User: What surface does this minibinder cover on its target, the tRNA threonylcarbamoyladenosine biosynthesis protein TsaE from Alphaproteobacteria?

Target: MFKHIFDINEESKTKYIAEEVSKTCQKGDILALSGRMGSGKTTFIRYFIRNITDIKKVTSPSYNLMLPYTSNKLIIYHMDVWRIKNSEEVLPLGIVEMFESSIFLIEWAEKILDILPSNLLKVSIDIKNDIRVLKLEGNNTWKNKLKKLIDNEKV

Starting binder: SEEEREAAEAAVRRILRFIRKQYERARRQGNPPEVKEDLKQMLYHLLDQYEDDPEIARLVRRLLREFEQ

Backbone model:
């Protein structure tokens, strides 16, 4: 398992990381976003979707749990499970059947971890003592996919 | 390009097939209104994304009309 931490005290850094991550993603990939309300999860997702598609309007799902976006053959689902109790409330949407064919970006994913595959990328955004940090955690596949992003920061 | 349009249409058709299957599943399970509304909002979202593509928009509207039956 790899872990990498960025200092992201400017929104432009969040934008850069989201865009570089989006360039590495393909169907079957799941991003599990966590962090306090207002930490920057939706901001990260907005930049991700704008970069991988040409869509300018990216809104959080409101009453429904997810919204689809398409770019050519690629399907991206933005989910926000803030208002649900557990995975039993999302299973009727049939999302498990969609994992292999789509990209999922899931806010508050800790509430449904029991139905998510273990090969997800965890994206944690936190604010501690006026320092905003973004942490990426994943398996060796994700480490290899994100190698350029991680190497460029050390330069 | 024509290849990009064909790929987008294929992706939309996959989403529409999924939505139709989930609608039929929800009907067999008592048709909870929140599931139907979630599926309709996904369709409205696709229409907004493809407002300038009359062929794709027609496919999405056809399924929306089926949900209103």
């Amino acid at each position: 398992m790899f872990k990498h931490i960025f200092d992201i005290n400017e929104e432009s850094k969040t934008k850069y990381i989201a865009e570089e991550v989006s360039k590495t993603c393909q169907k079957g990939d799941i991003l599990a976003l966590s962090g306090r309300m207002g930490s920057g999860k939706t901001t990260f997702i907005r930049y991700f979707i704008r970069n991988i598609t040409d869509i300018k309007k990216v809104t959080s799902p409101s009453y429904n749990l997810m919204l689809p976006y398409t770019s050519n053959k690629l399907i991206i689902y933005h989910m926000d499970v803030w208002r649900i109790k557990n995975s039993e409330e999302v299973l009727p949407l049939g999302i498990v059947e969609m994992f292999e064919s789509s990209i999922f970006l899931i806010e508050w994913a800790e509430k449904i971890l029991d139905i998510l595959p273990s090969n997800l990328l965890k994206v944690s955004i936190d604010i501690k003592n006026d320092i905003r940090v973004l942490k990426l955690e994943g398996n060796n596949t994700w480490k290899n996919k994100l190698k350029k992003l991680i190497d460029n920061e050390k330069v | 390009s024509e290849e990009e349009r064909e790929a987008a249409e294929a992706a939309v058709r996959r989403i529409l097939r999924f939505i139709r299957k989930q609608y039929e599943r929800a009907r067999r399970q008592g048709n909870p209104p929140e599931v139907k509304e979630d599926l309709k909002q996904m369709l409205y979202h696709l229409l907004d994304q493809y407002e300038d593509d009359p062929e794709i928009a027609r496919l999405v509207r056809r399924l929306l009309r089926e949900f209103e039956q």

Reply: It covers a patch of strands, loops and a neighboring helical stretch. Binder helix 2 lies along the target strand from M66 to T70, while helix 1 crosses target I75 and reaches L93 and M98. All structures and outcomes here are model predictions, plausible but untested by experiment. Each variant is compared with its parent, the best design up to that point.

User: I'm tempted to drop A8S/E34A/M42L from the panel. Would I miss a better binder?

Reply: No, predicted binding declines, and the variant has no reliable placement. In the parent, binder A8 grazes target N72, E34 has no lasting partner, and M42 rests against M66, P68 and Y77. Branched leucine may fit that hydrophobic patch less well than flexible methionine, but the mutations aren't separated.

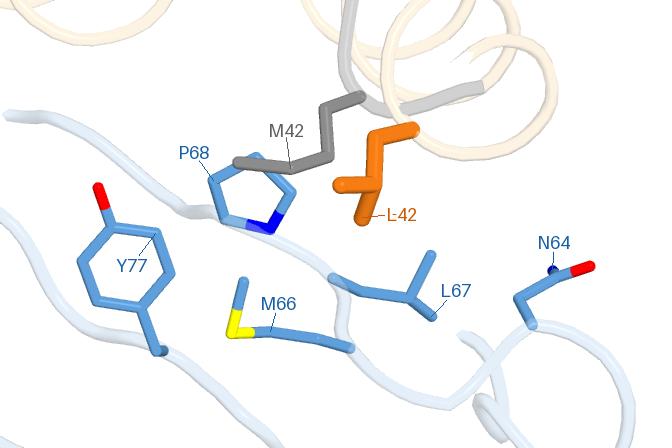
M42L beside target M66, P68 and Y77, with the old side chain gray, the new one orange and target residues blue. Each close-up shows one of several predicted models, with close polar atoms joined by dashes; the text counts only contacts that most of the models share.

User: Is L39D a stronger binder than the parent?

Reply: No, it is predicted to be far weaker. Binder L39, in helix 2, leans on target L93. Aspartate puts a charge beside that greasy side chain, which may be why the model no longer settles on a binding mode.

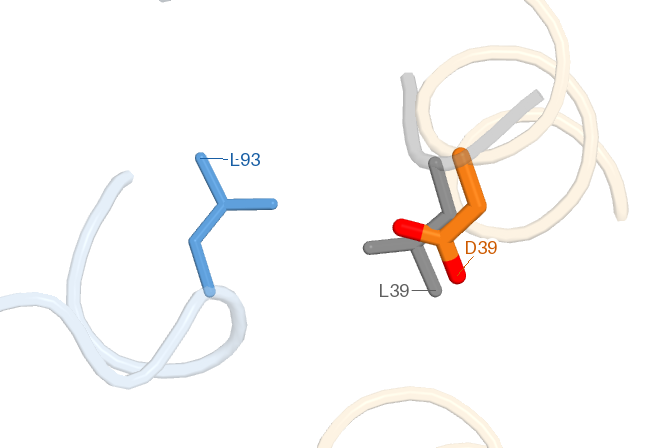
L39D near target L93, with the variant laid onto the earlier design's pose.

User: Is binding gained or reduced with K36R?

Reply: Gained, by a large predicted margin, so it becomes the parent. Neither lysine nor arginine at this helix 2 position keeps contact with the target. Neighboring binder V35 now meets target P92, hinting at an indirect effect, but the contacts don't explain so large a gain.

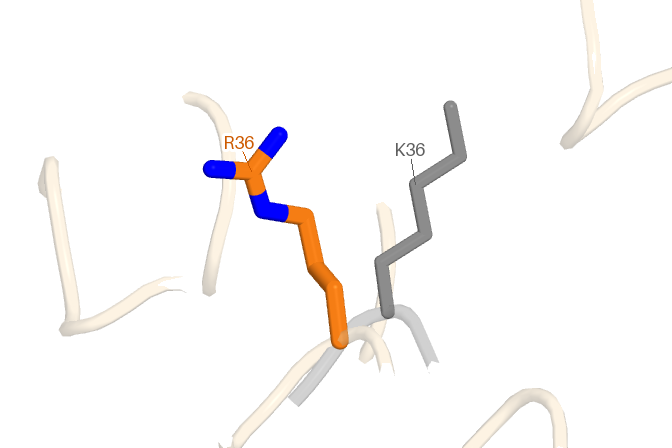
K36R, with no target residue close enough to be drawn.

User: Does R14L/M42L reduce binding?

Reply: Yes, sharply in the prediction, leaving no trustworthy complex. Binder R14 lies against target I75, and M42 against M66, P68 and Y77. M42L now appears in another losing variant, which casts suspicion on it, though removing the polar group at 14 could also matter.

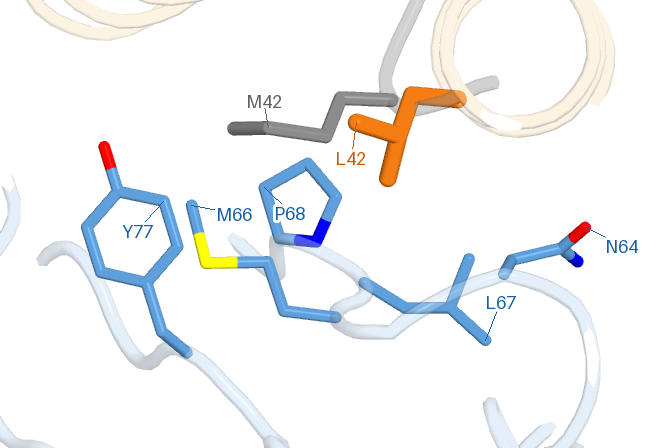
M42L beside target M66, L67, P68 and Y77.

User: Would dropping A11I mean missing a better binder?

Reply: No, drop it; computed binding falls steeply. Binder A11, in helix 1, sits close against target T70 and I75. A bulkier, branched side chain may be hard to accommodate in this particular parent, though the variant's placement is too uncertain to show a clash.

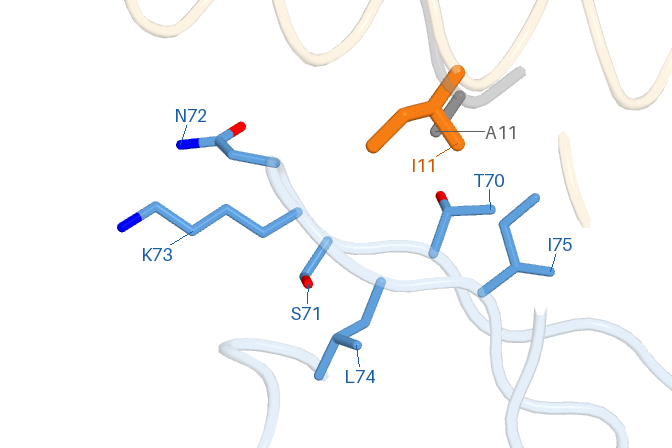
A11I beside target T70, K73 and I75.

User: Does Q41S/Y50N bind more strongly than the parent?

Reply: No, it is expected to be far weaker and isn't convincingly docked. Binder Q41 only brushes target N64, whereas Y50 hydrogen-bonds to T70. Asparagine may be too short to replace that ring and its bond, but the serine could share the blame.

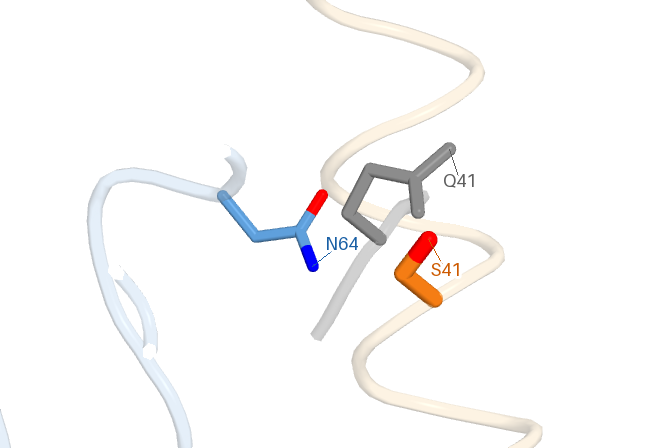
Q41S beside target N64.

User: With A8R/R14E/F18N, is binding gained or reduced?

Reply: Gained, in the model, and all three helix 1 mutations carry forward. Binder R8 skims target T70 and N72. E14 keeps the contact with I75 and adds a hydrogen bond to S101, a natural partner for a carboxylate. N18 still touches M98 but gives up phenylalanine's contact with G94.

Elsewhere, binder D48 gains a salt bridge with target K57, while the K21 bridge to E97 is lost, as are the contacts of V35 with P92 and L39 with L93. No single mutation can take the credit.

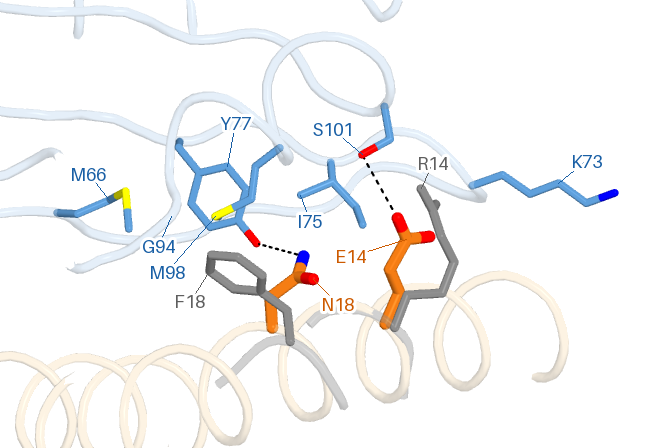
F18N and R14E near target I75, G94, M98 and S101.

User: Does M42F/Y50L reduce binding to the target?

Reply: Yes, the predicted loss is large, with no dependable binding mode. A rigid phenylalanine at binder 42 may not fit among target M66, P68 and Y77, and leucine at 50 cannot make tyrosine's hydrogen bond to T70. Either could be responsible.

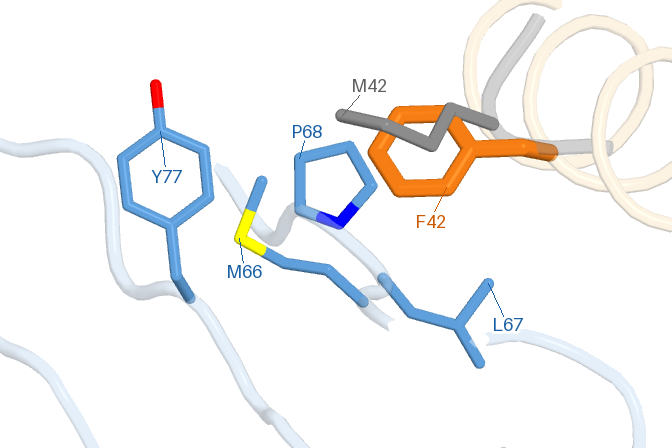
M42F beside target M66, P68 and Y77.

User: If I leave out K21R, do I miss a better binder?

Reply: No, it is predicted to bind about the same, so the parent stays. Binder K21, in helix 1, has no persistent partner here. Arginine keeps the positive charge and just reaches target E97, apparently too lightly to matter.

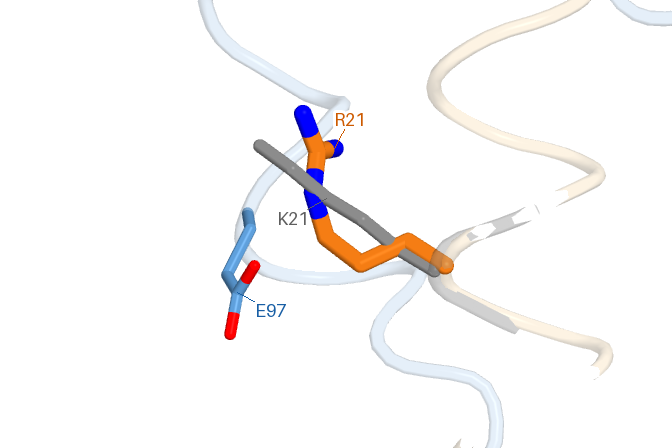
K21R near target E97.

User: Is Q22M/Y50H stronger than the parent?

Reply: Yes, it is modelled as stronger and becomes the new parent. Binder Q22 only skirts target M66, L93, I95 and M98, while methionine settles against L93 and M98, a sensible match for that hydrophobic surface. H50 keeps both a ring and the hydrogen bond to T70.

Binder R8 also closes on target N72, and Q49 gains a bond to the T70 backbone, although the D48 bridge to K57 goes. The gain belongs to the pair.

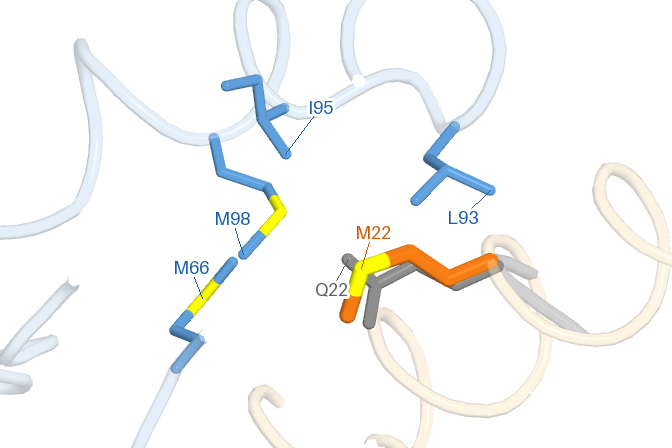
Q22M among target M66, L93, I95 and M98.

User: Does E4D gain binding or lose it?

Reply: Neither; predicted binding is essentially unchanged, and E4 stays. Near the start of binder helix 1, both acidic side chains merely graze target N72, so the length probably matters little.

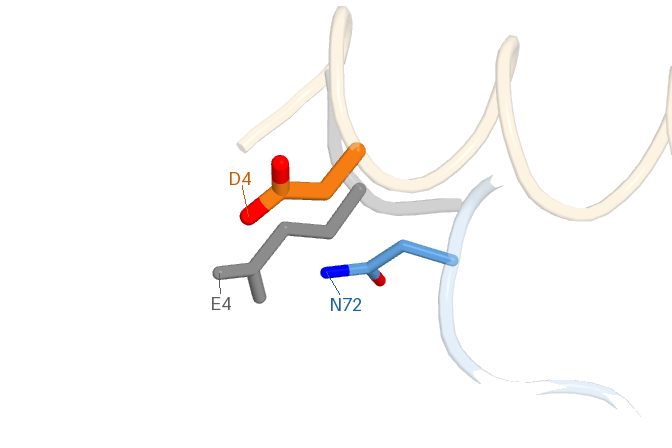
E4D near target N72.

User: Is binding reduced by L39V/Q41A?

Reply: No, it holds in the model, without displacing the parent. Binder L39 no longer has a regular target contact, and valine makes none either. Alanine at 41 still touches target N64, suggesting the glutamine amide is dispensable. Binder D38 picks up N64, while M22 loses L93.

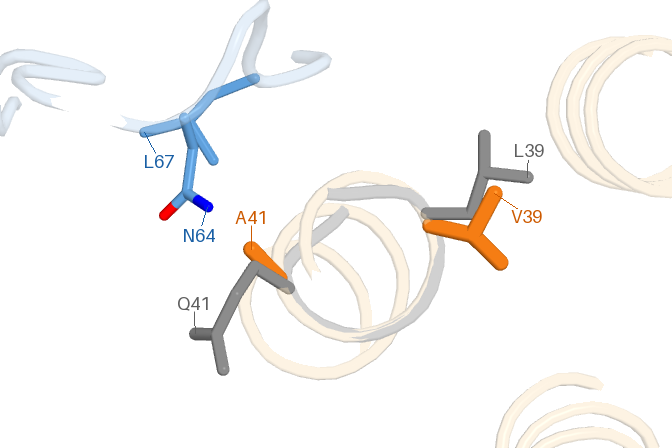
Q41A and L39V, with target N64 and L67.

User: I'm inclined to drop A11I/Q41A/D48E. Would that cost me a better binder?

Reply: No, computed binding is about equal, so the parent is kept. Binder I11 retains alanine's contacts with target K73 and I75 and adds T70 and L74, while A7 loses K73. A41 still meets N64, and the longer E48 forms a salt bridge with K57.

A11I alone was very damaging in an earlier parent, so its effect seems to depend on the surrounding sequence. Either the intervening mutations or its companions here could offset it.

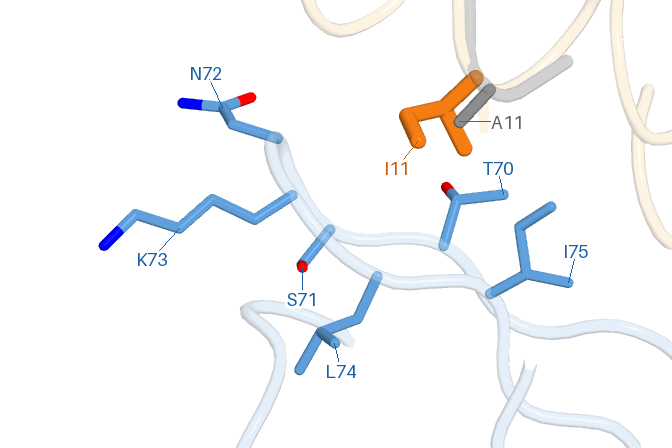
A11I beside target T70, K73, L74 and I75.

User: Is D38T a stronger binder than the parent?

Reply: No, it is predicted to be equivalent and isn't adopted. Binder D38, in helix 2, touches target L65, hydrogen-bonds to its backbone and forms a salt bridge with R83. Threonine keeps both L65 interactions and loses the bridge, so the charge appears optional.

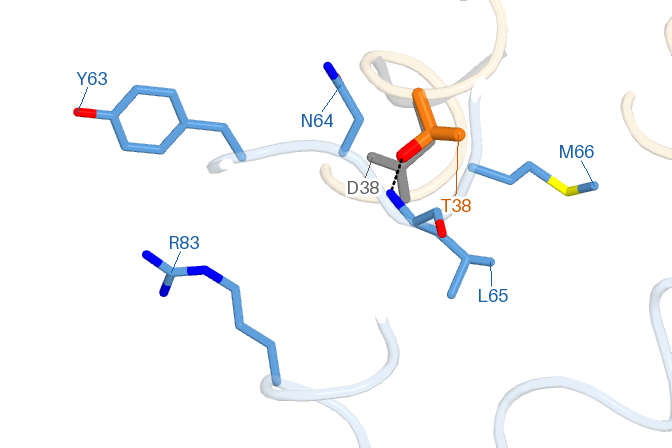
D38T near target L65 and R83.

User: Is binding gained or reduced with I15A/D38H/Q41A?

Reply: Reduced, according to the prediction, so the parent stands. Binder I15, in helix 1, fills the space by target P68, I75 and Y77, whereas alanine reaches only I75. H38 keeps the L65 backbone bond and engages N64, but loses R83. A41 only brushes N64 and L67. Binder A11 also loses I75 and R25 its bond to the L93 backbone, while R8 gains a backbone bond with N72.

Since Q41A and loss of the R83 bridge are tolerated in other variants, the missing bulk at 15 is the likeliest cause, though histidine may contribute.

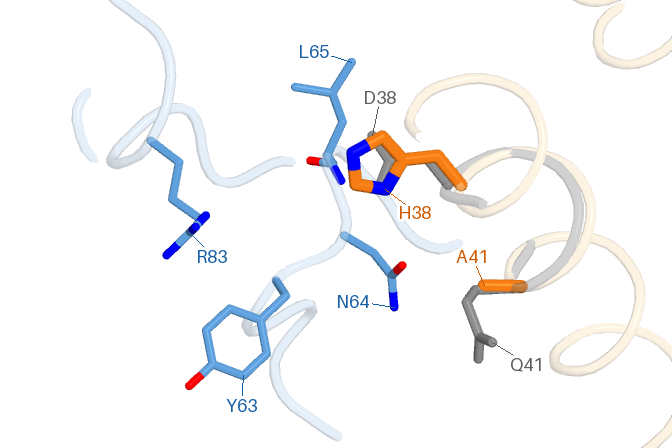
D38H and Q41A near target N64, L65 and R83.

User: Does N31L weaken binding?

Reply: No, expected binding holds level, and the parent is unchanged. Binder N31, in the loop between the helices, has no stable target contact. Leucine reaches target L93, a chemically suitable partner, yet the added contact brings no clear benefit.

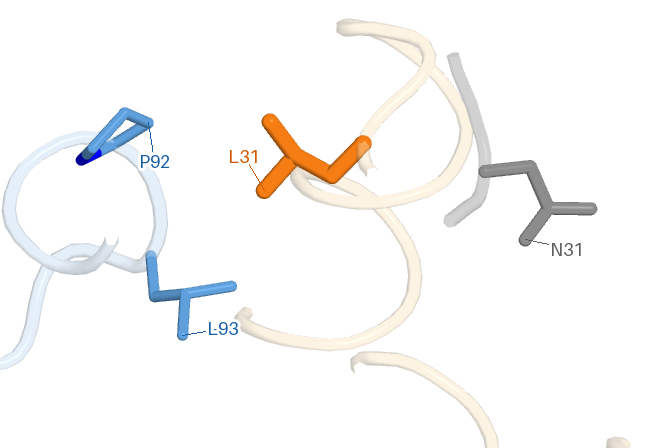
N31L near target P92 and L93, with the old binder laid onto the new pose.

User: Would I pass up a better binder by dropping Q49L?

Reply: No, predicted binding is about the same, so Q49 remains. This helix 2 glutamine lies against target I55 and Y69 and hydrogen-bonds to the backbone of P68 and T70. Leucine keeps the side-chain contacts but loses those bonds, and binder R8 slips off N72. Hydrophobic contact may make up for the polar interactions.

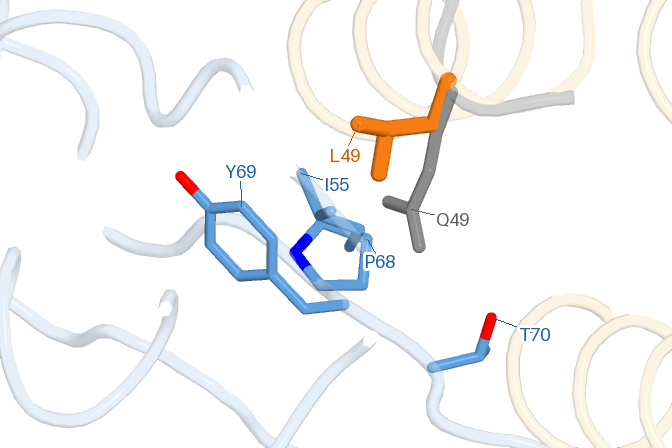
Q49L beside target I55, P68, Y69 and T70.

User: Which design is best overall?

Reply: The one carrying A8R/R14E/F18N/Q22M/K36R/Y50H. It is predicted to bind far better than the start, with a confidently modelled interface.

Final binder: SEEEREAREAAVREILRNIRKMYERARRQGNPPEVREDLKQMLYHLLDQHEDDPEIARLVRRLLREFEQ

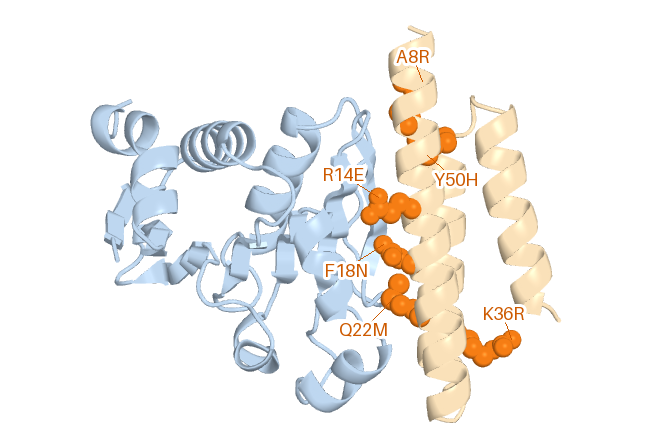
The whole final complex, with the target pale blue, the binder pale orange and side chains that differ from the start as orange spheres.

User: So what does this target want from a binder?

Reply: The predictions favor a hydrophobic center, with binder I15 and M42 against target P68 and Y77, L46 on P68, and M22 against L93 and M98. Around it, they favor polar side chains that can hydrogen-bond: binder E14 to target S101, N18 to Y77, H45 to the P68 backbone, H50 to T70, and aspartate or threonine at 38 to the L65 backbone. Binder R25 pairs with target E97, though it, H45 and L46 are never varied. Arginine at 36 is strongly favored for reasons the contacts leave open.

Binder positions 4, 21, 31, 41 and 49 tolerate some change, and extra contacts at the edge don't ensure a predicted gain. The model argues against aspartate at 39, and isoleucine at 11 is risky in some backgrounds. On the less certain evidence of combined mutations, it also disfavors replacing M42 with leucine or phenylalanine, shrinking I15, and putting asparagine or leucine at 50.